The target is a DNA-binding protein from Gammaproteobacteria.

Target sequence: MSIDDEIRAHLERLGVVPLLGGLIPESVTAELLGYAPSYLRRLAAAGQPPLPYVRRGNRRFYKVDDIRRFATETVG

Starting nanobody, numbered sequentially along the chain: QVQLQESGGGLVQAGGSLRLSCAASGSIPFIKAMGWYRQAPGKEREFVAGIRLFRRIDYADSVKGRFTISRDNDTVYLQMNSLKPEDTAVYYCAAGLRYYSYSISGMAYWGQGTQVTVSS

Modelled complex:
Amino acid sequence: MSIDDEIRAHLERLGVVPLLGGLIPESVTAELLGYAPSYLRRLAAAGQPPLPYVRRGNRRFYKVDDIRRFATETVG
Amino acid sequence: QVQLQESGGGLVQAGGSLRLSCAASGSIPFIKAMGWYRQAPGKEREFVAGIRLFRRIDYADSVKGRFTISRDNDTVYLQMNSLKPEDTAVYYCAAGLRYYSYSISGMAYWGQGTQVTVSS
Repeated sequence: MSIDDEIRAHLERLGVVPLLGGLIPESVTAELLGYAPSYLRRLAAAGQPPLPYVRRGNRRFYKVDDIRRFATETVG
Repeated sequence: QVQLQESGGGLVQAGGSLRLSCAASGSIPFIKAMGWYRQAPGKEREFVAGIRLFRRIDYADSVKGRFTISRDNDTVYLQMNSLKPEDTAVYYCAAGLRYYSYSISGMAYWGQGTQVTVSS
């Protein structure tokens, strides 16, 4: 029932193991949050990423800790 | 801002099915929960079904096994099967900025509602 349990369970359903440092690829992060795989890419391209990311080469990755904070913090 | 528009309501015979849609536009990344609520004449608005981040889904006991909530991008659906006359109500879509609450007071945005009428 905890948010951490929800994240772990969903990653298992997607067949995803986080990279070193708890990093999740951008499209997987979008699916984990319940959006289309391209959703976060479109927001980042528009200059409005909703949460922090780490760039490795031409790819974006998201920390599991940042995903948890995004999901649980009130905005607005 | 978030705008919500319901569609798919109508008249159906008992035992029938309807699919409601709720299209969201605006500041969608900050929506943590979306839900369907209903209000029958003379009654209080009540929770029907909700979907949160990480595809967490919850149902009111009265609709479990008959209704299915799902999401496709900016649209949330409510598939209503095995409809009963007591399901007759105005159905509202709502969006919340808080992950842990489906309370009516906790929902920040509401649609205008769509009528569902189930005849016997």

All structures and binding outcomes described here are computed from models, and none has been tested by experiment.

## Candidate 1: F54Y + Y100L

Our reading of F54Y + Y100L is a probable loss in affinity, so the starting design stays the incumbent. In the incumbent, F54 (CDR2) packs against the target's I3, I7, L32, L33, I67 and A71 and shares a backbone-backbone hydrogen bond with L32; Y100 (CDR3) packs on T72. The model gives no dependable placement for either new side chain. Tyrosine may suit position 54 poorly because it brings a polar hydroxyl to a largely nonpolar surface.

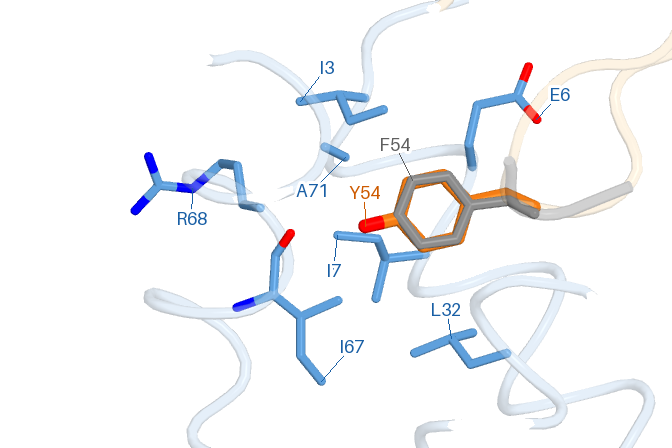
Close-up of F54Y laid onto the earlier design's pose, with the old side chain in gray, the new one in orange and target residues including I3, I7, L32 and A71 in blue. These views use one predicted model apiece and draw its polar contacts as dashes; the text goes by what most predictions agree on, which may be fewer bonds.

## Candidate 2: F30L + K32L + F54L + R55N

What happens to binding with F30L + K32L + F54L + R55N is a predicted drop, and the incumbent is kept. Before the change, F30 and K32 (CDR1) meet the target's V75 and the backbones of F70 and E73, the latter two through hydrogen bonds from the lysine side chain. In CDR2, F54 fills the nonpolar patch and R55 packs on H10 and G34. The new contacts cannot be read reliably. K32L probably costs something, since leucine cannot make the lysine's hydrogen bonds, but the four mutations are not separated.

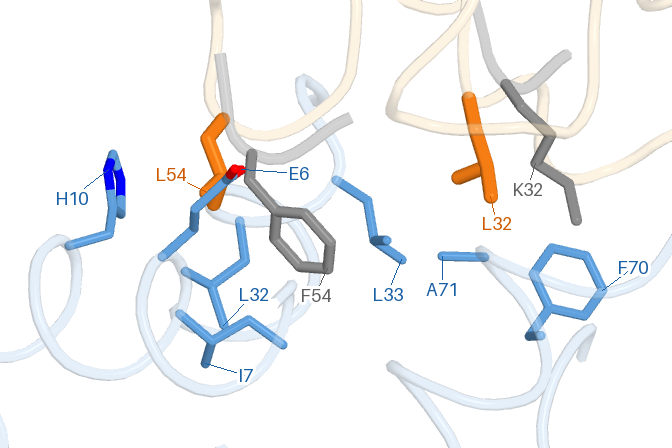
Close-up of F54L and K32L near target residues I7, L32, L33, F70 and A71.

## Candidate 3: F54Y + Y100R

All told, the F54Y + Y100R variant is predicted to bind the target more weakly, and the incumbent stands. The starting contacts are those of Candidate 1: F54 on the target's nonpolar patch, Y100 on T72. Here position 100 receives a long, positively charged side chain instead of leucine. The modeled pose is again too uncertain to assign new contacts. As before, the added hydroxyl at position 54 is a plausible burden, though the change at position 100 may contribute equally.

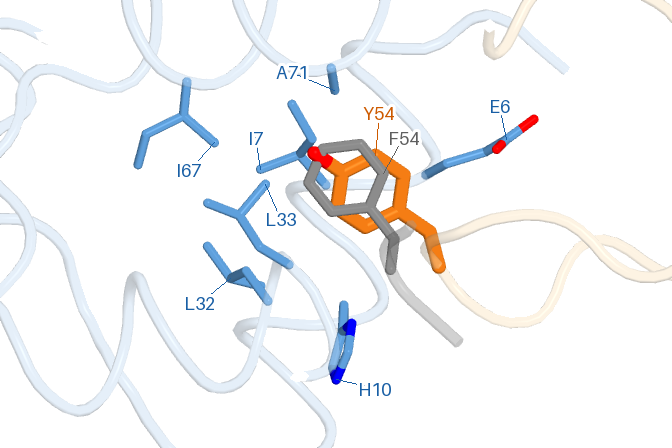
Close-up of F54Y near target residues I7, L32, L33, I67 and A71.

## Candidate 4: I28M + F54L

I28M + F54L pushes predicted binding upward, and this variant becomes the incumbent. Position 28 (CDR1) only grazes the target's Y39, as isoleucine or as methionine. L54 keeps the packing on I7, L32 and A71 but gives up I3, L33 and I67, and its backbone now hydrogen-bonds to H10 rather than L32. Elsewhere, the binder's Y99 (CDR3) gains packing on A71 and T72. Leucine is smaller than phenylalanine yet still nonpolar, which may let it suit this patch; the two mutations are not tested apart.

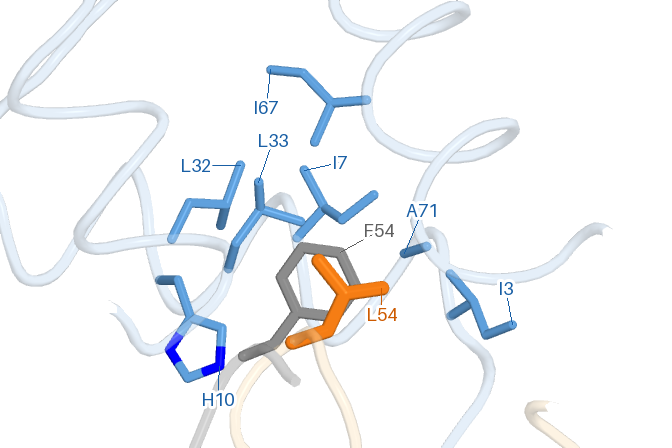
Close-up of F54L near target residues I3, I7, H10, L32, L33, I67 and A71.

## Candidate 5: F30M + L53V

The interface with the target after F30M + L53V is predicted to be less stable, and the incumbent is retained. F30 (CDR1) packs on the target's V75, while L53 (CDR2) packs on Y35, F70 and A71. The variant's contacts are not resolved with any confidence. Valine is shorter than leucine, so L53V may reach less of that nonpolar surface. F30M preserves nonpolar character, and its separate effect is unknown.

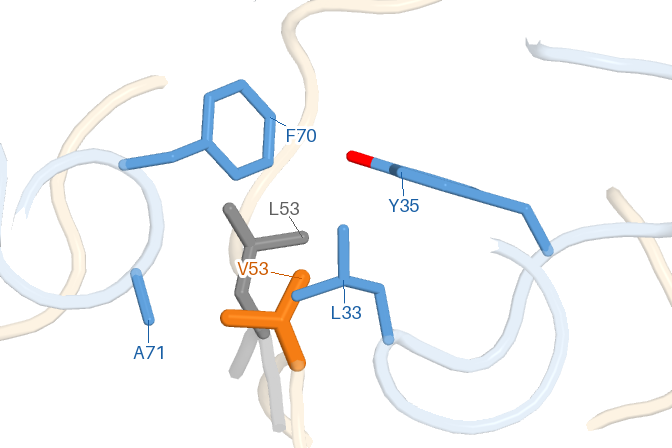
Close-up of L53V near target residues L33, Y35, F70 and A71.

## Candidate 6: I31W + R56W

For the I31W + R56W variant, the predicted affinity declines sharply, and the incumbent is unchanged. I31 (CDR1) makes only light contact with the target's Y35, whereas R56 (CDR2) packs on E6 and forms a salt bridge with it. Where the tryptophans settle is unclear from the model. The likeliest cost is at position 56: tryptophan carries no charge and cannot replace the salt bridge. The bulk added at position 31 could also matter.

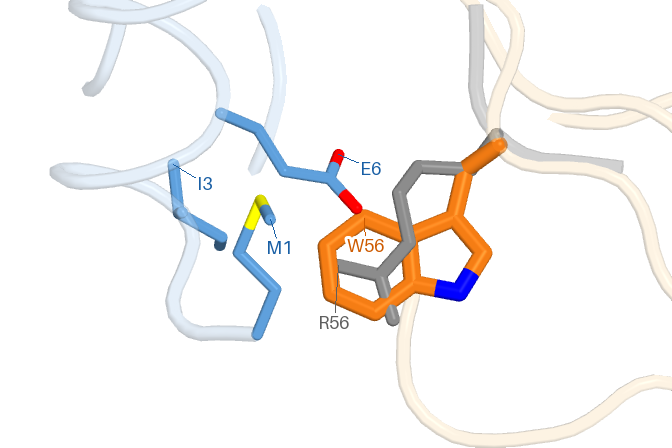
Close-up of R56W laid onto the earlier design's pose, near target residues M1, I3 and E6.

## Candidate 7: P29I + F30V + R55H + Y99E

Our reading of P29I + F30V + R55H + Y99E is a probable gain in affinity, and the variant becomes the incumbent. In CDR1, position 29 trades packing on the target's L43 and P50 for a slight touch on Y39, and position 30 moves from V75 to F70. In CDR2, H55 keeps everything R55 had: packing on H10 and G34, and a side-chain hydrogen bond to the backbone of E31. In CDR3, E99 retains A71, loses I3 and T72, and sits near the like-charged E73.

Elsewhere, I31 gains a backbone hydrogen bond to Y35, K32 packs on F70 and L54 packs on H10, while framework N73 loses its bond to the backbone of A36. These mixed changes do not show which mutation helps.

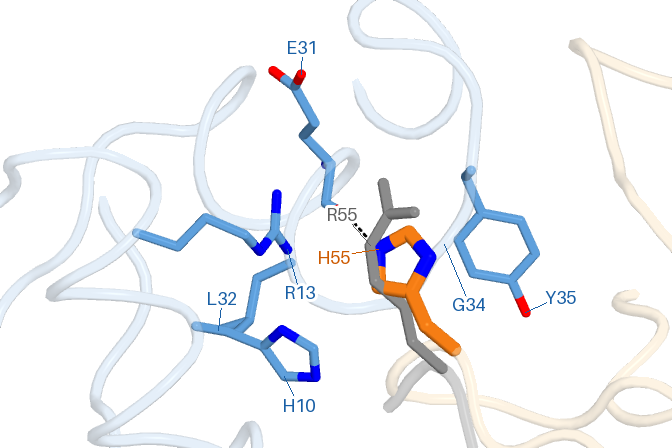
Close-up of R55H near target residues H10, E31, L32, G34 and Y35.

## Candidate 8: M28L + V30L + K32Y + L54Y

What happens to binding with M28L + V30L + K32Y + L54Y is a large predicted fall, so the incumbent remains. In CDR1, M28 packs on the target's A46 and Q48, V30 on F70, and K32 both packs on F70 and hydrogen-bonds to its backbone. In CDR2, L54 packs on I7, H10, L32, L33 and A71, with backbone hydrogen bonds to H10 and L33. No trustworthy contacts emerge for the replacements. Tyrosine's polar hydroxyl at position 54 is again a reasonable suspect, but not an isolated one.

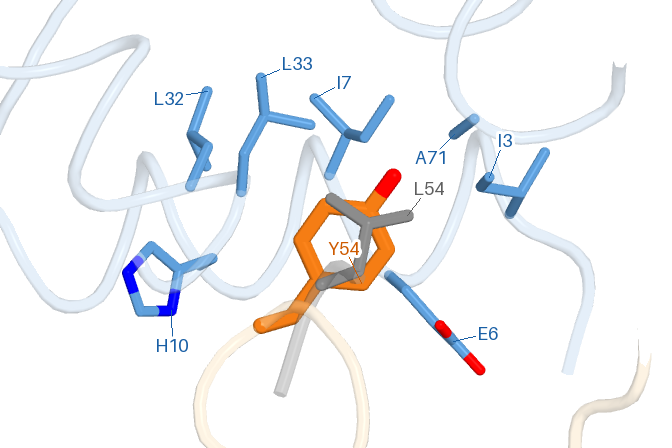
Close-up of L54Y near target residues I3, I7, H10, L32, L33 and A71.

## Candidate 9: M28R + I31W + L53F + H55S

All told, the M28R + I31W + L53F + H55S variant is predicted to bind the target much more weakly, and the incumbent holds. M28 packs on the target's A46 and Q48, and I31 makes a backbone hydrogen bond to Y35. L53 packs on L33, Y35, F70 and A71; H55 packs on H10 and G34 and bonds to the backbone of E31. The replacement contacts are too uncertain to describe. The larger aromatic rings at positions 31 and 53 may be hard to accommodate, although any of the four mutations could be at fault.

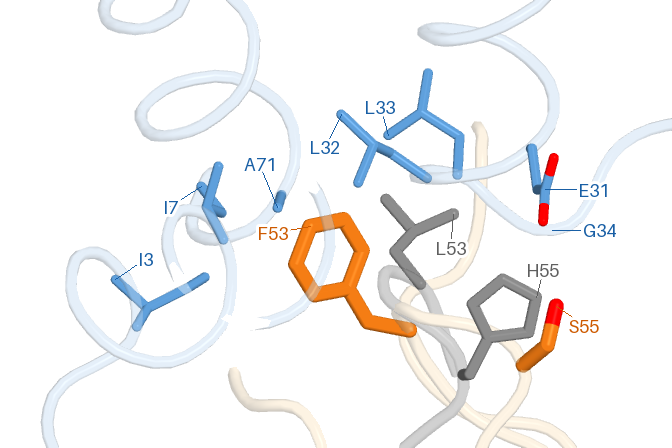
Close-up of L53F and H55S near target residues E31, L32, L33, G34 and A71.

## Candidate 10: L53I + H55G

L53I + H55G pushes predicted binding strongly downward, leaving the incumbent in place. Both residues lie in CDR2: L53 against the target's L33, Y35, F70 and A71, and H55 against H10 and G34 with a side-chain hydrogen bond to the backbone of E31. The modeled variant offers no firm pose. Glycine has no side chain with which to keep the histidine's contacts, a probable cost. L53I preserves size and nonpolarity but changes shape, and its share is unresolved.

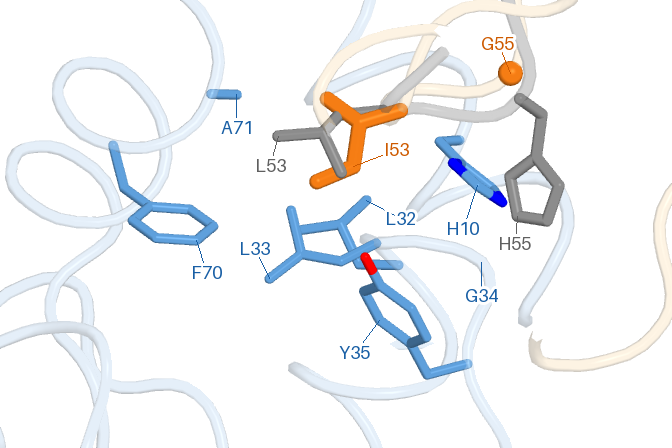
Close-up of L53I and H55G near target residues H10, L33, G34, Y35, F70 and A71.

## Candidate 11: I31L + K32Y + R56Y + Y100P

The interface with the target after I31L + K32Y + R56Y + Y100P is predicted to be far less stable, and the incumbent stays. Four contact sites change together: I31's backbone bond to the target's Y35, K32's packing and hydrogen bond at F70, R56's salt bridge with E6, and Y100's contacts with T72 and E73. Those of Y100 include a side-chain hydrogen bond to the backbone of T72 and a backbone bond to E73. What replaces them cannot be modeled confidently. Losing the arginine's charge opposite E6 is a likely part of the decline.

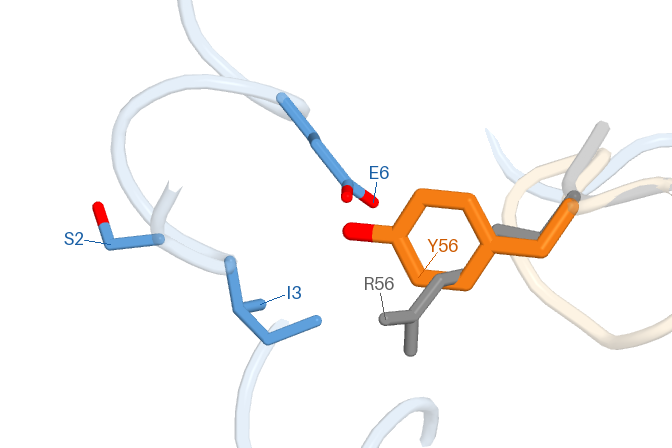
Close-up of R56Y laid onto the earlier design's pose, near target residues S2, I3 and E6.

## Candidate 12: E99R + Y100R

For the E99R + Y100R variant, the predicted affinity declines sharply, and the incumbent is kept. E99 packs on the target's A71 close to the like-charged E73; R99 instead forms a salt bridge with E6. Y100, however, loses its T72 and E73 contacts, and R100 finds no lasting partner.

The binder also shifts. I29 gains P50 and F70, and N73 regains its bond to the backbone of A36, while V30 and K32 lose F70 and I31 loses its backbone bond to Y35. The new salt bridge probably does not repay the lost contacts.

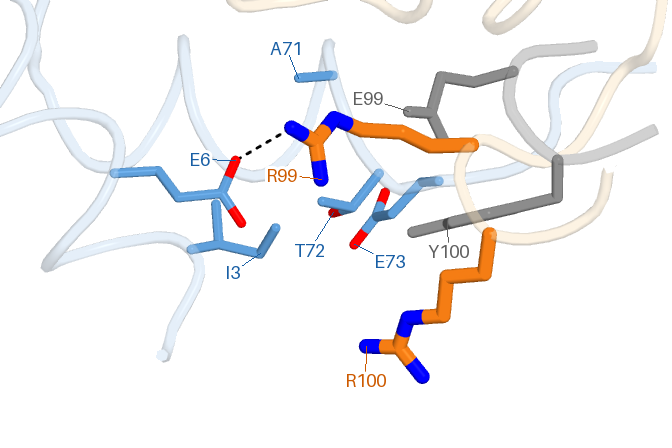
Close-up of E99R and Y100R near target residues I3, E6, A71, T72 and E73.

## Candidate 13: I29A + H55G + Y100G + Y102W

Our reading of I29A + H55G + Y100G + Y102W is a probable large loss in affinity, with no change of incumbent. I29 touches the target's Y39 only lightly, and Y102 (CDR3) has no lasting contact. H55 and Y100 do more: the first engages H10, G34 and the backbone of E31, the second T72 and E73. The variant's own contacts remain undetermined. Two glycines remove two contacting side chains, which plausibly accounts for much of the loss.

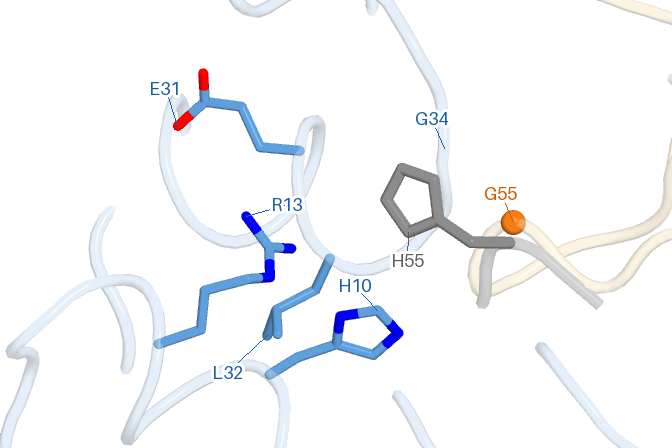
Close-up of H55G near target residues H10, E31, L32 and G34.

## Candidate 14: I31M + L97N

What happens to binding with I31M + L97N is a large predicted rise, and the variant becomes the incumbent. M31 keeps the backbone hydrogen bond to the target's Y35. N97 (CDR3) makes slight contact with V75, where L97 had no steady contact. Around them, M28 gains packing on Y39, and V30 on Y35 and Y39, while K32 loses F70 and L54 loses H10 and L33. The extra CDR1 packing may help, but these exchanges do not fully explain so large a gain, nor do they separate the two mutations.

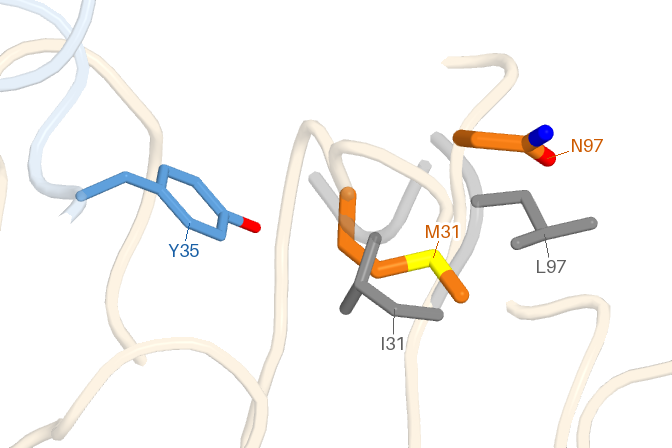
Close-up of I31M and L97N near target residue Y35.

## Candidate 15: R56K + R98K + E99D + Y100R

All told, the R56K + R98K + E99D + Y100R variant is predicted to bind the target much more weakly, so the incumbent stands. K56 preserves the salt bridge with the target's E6, and D99 packs on T74 where E99 barely reached it. K98 keeps the backbone-backbone bond with V75 but loses R98's packing on T74 and V75 and its side-chain bond to the V75 backbone. R100 keeps A71 and loses T72.

K32 gains F70 and L54 gains I3; L53 loses Y35, L54 its backbone bond with L33, and N73 its packing on Y39. The weakened CDR3 contacts are a likely cause, since the charge pairing at E6 survives.

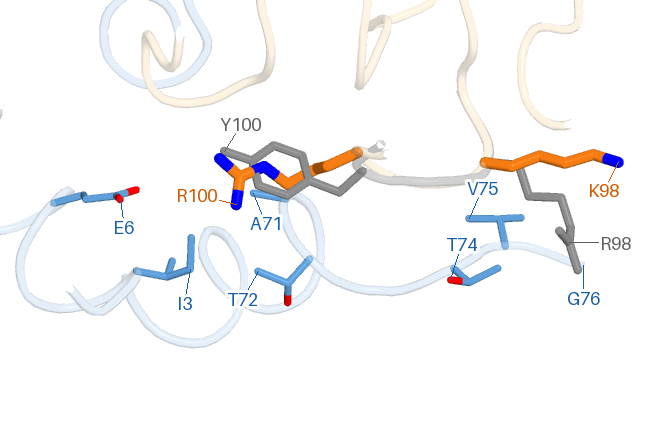
Close-up of R98K and Y100R near target residues A71, T72, T74, V75 and G76.

## Candidate 16: M28I + L54F

M28I + L54F pushes predicted binding downward, and the incumbent remains. I28 keeps the target's Y39 and L43 but loses R42. F54 adds I3, L33 and I67 to the packing on I7, L32 and A71, and retains the backbone bonds to H10 and L33. K32 gains A71 and R98 a hydrogen bond to the backbone of G76, while L53 loses F70 and H55 its bond to the backbone of L32. The contacts do not clearly explain the loss; broader packing at position 54 evidently does not guarantee a better prediction.

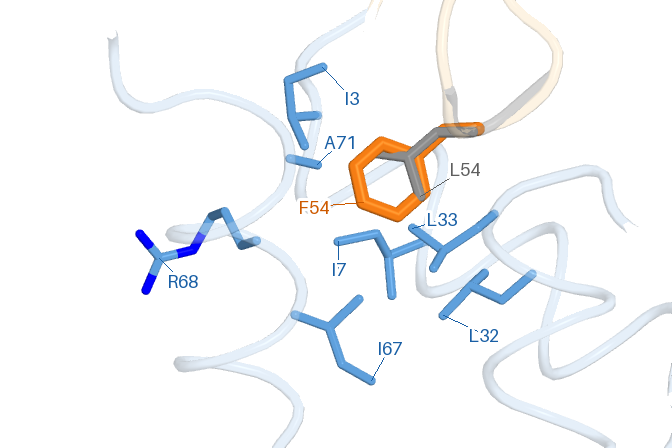
Close-up of L54F near target residues I3, I7, L32, L33, I67 and A71.

## Candidate 17: L54I + Y100Q

The interface with the target after L54I + Y100Q is predicted to be far less stable, and the incumbent is retained. I54 packs more widely, adding the target's I3, E6 and L33, but loses its backbone bonds to H10 and L33. Q100 keeps A71 and T72 and gains a side-chain bond to the A71 backbone. K32 gains F70 and R56 a bond to the A71 backbone; M28 and V30 lose Y39, and L53 loses Y35. The missing backbone bonds and CDR1 packing probably outweigh the gains.

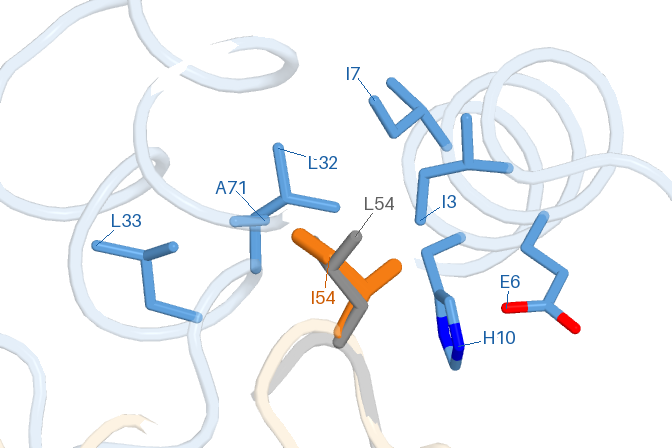
Close-up of L54I near target residues I3, E6, I7, H10, L32, L33 and A71.

## Candidate 18: R98L + Y100G

For the R98L + Y100G variant, the predicted affinity declines sharply, and the incumbent stays. L98 merely grazes the target's T74, losing R98's packing there and on V75 along with its hydrogen bonds to V75. G100 has no lasting contact in place of Y100's packing on A71 and T72. K32 gains F70, L54 gains L33 and E99 gains T72; M28 loses Y39, H55 its bond to the L32 backbone, and N73 its packing on Y35. Leucine cannot supply the arginine's side-chain hydrogen bond, a probable contributor.

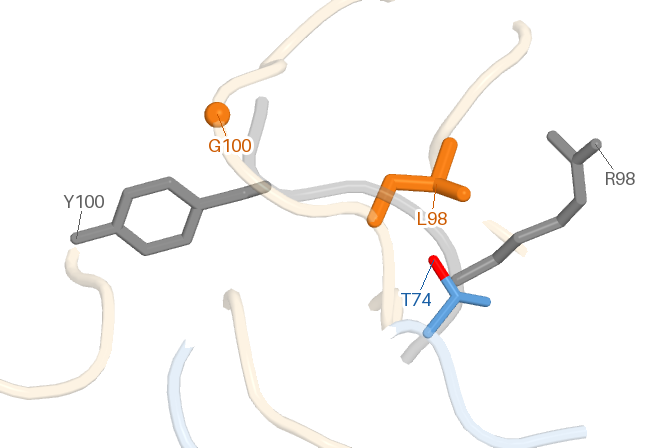
Close-up of R98L and Y100G near target residue T74, with the old binder laid onto the new pose.

## Candidate 19: K32R + L53V

Our reading of K32R + L53V is a probable large loss in affinity, and the incumbent is unchanged. R32 preserves the hydrogen bond to the target's F70 backbone and adds packing on F70. V53 keeps Y35 and A71 but loses L33 and F70. L54 gains H10 and L33, and H55 gains a hydrogen bond to R13 but loses the one to the L32 backbone; N73 loses Y35. The shorter valine is the more visible cost, although the lysine-to-arginine change cannot be cleared.

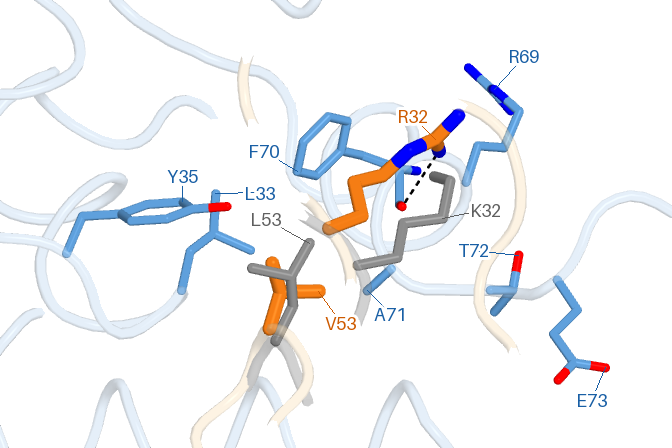
Close-up of L53V and K32R near target residues L33, Y35, F70, A71 and E73.

## Final design

The best design is Candidate 14, predicted to bind far more strongly than the starting nanobody. It carries I28M, P29I, F30V, I31M, F54L, R55H, L97N and Y99E.

Final sequence: QVQLQESGGGLVQAGGSLRLSCAASGSMIVMKAMGWYRQAPGKEREFVAGIRLLHRIDYADSVKGRFTISRDNDTVYLQMNSLKPEDTAVYYCAAGNREYSYSISGMAYWGQGTQVTVSS

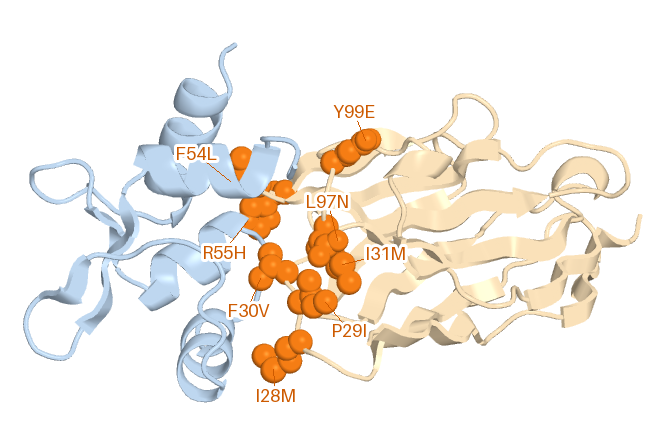
The whole final complex, with the target in pale blue, the binder in pale orange and the side chains that differ from the start as orange spheres.

## What this target wants from a binder

The predictions favor a nonpolar CDR2 centered on L53 and L54. L53 covers the target's L33, Y35, F70 and A71, and no tested replacement (valine, isoleucine or phenylalanine) accompanies a gain. At position 54, leucine appears in both the first improvement and the final design; tyrosine, isoleucine and a return to phenylalanine all accompany losses. Leucine also appears in one losing combination, so it is not sufficient by itself.

Beside this patch, position 55 favors a side chain that can reach H10 and the E31 backbone. Histidine does so, whereas serine and glycine appear only in losing variants. Position 56 favors a positive charge facing E6: tryptophan and tyrosine remove it, and lysine retains it in a variant that fails alongside other changes.

In CDR1, methionine at 28, valine at 30 and methionine at 31 belong to the favored set around Y35, Y39 and neighboring residues. Tryptophan at 31 is best avoided on present evidence. K32 is worth keeping for its bond to the F70 backbone, though arginine makes the same bond in a losing pair.

In CDR3, R98 offers both packing and hydrogen bonding at T74 and V75, and Y100 packs on A71 and T72. Every replacement at either position accompanies a loss. E99 is tolerated in the final design despite acidic E73 nearby, and a new salt bridge from R99 does not rescue its variant.

Every variant combines at least two mutations, so these are preferences by position, not isolated effects. New contacts alone are also a poor guide: several weaker variants gain some while losing others.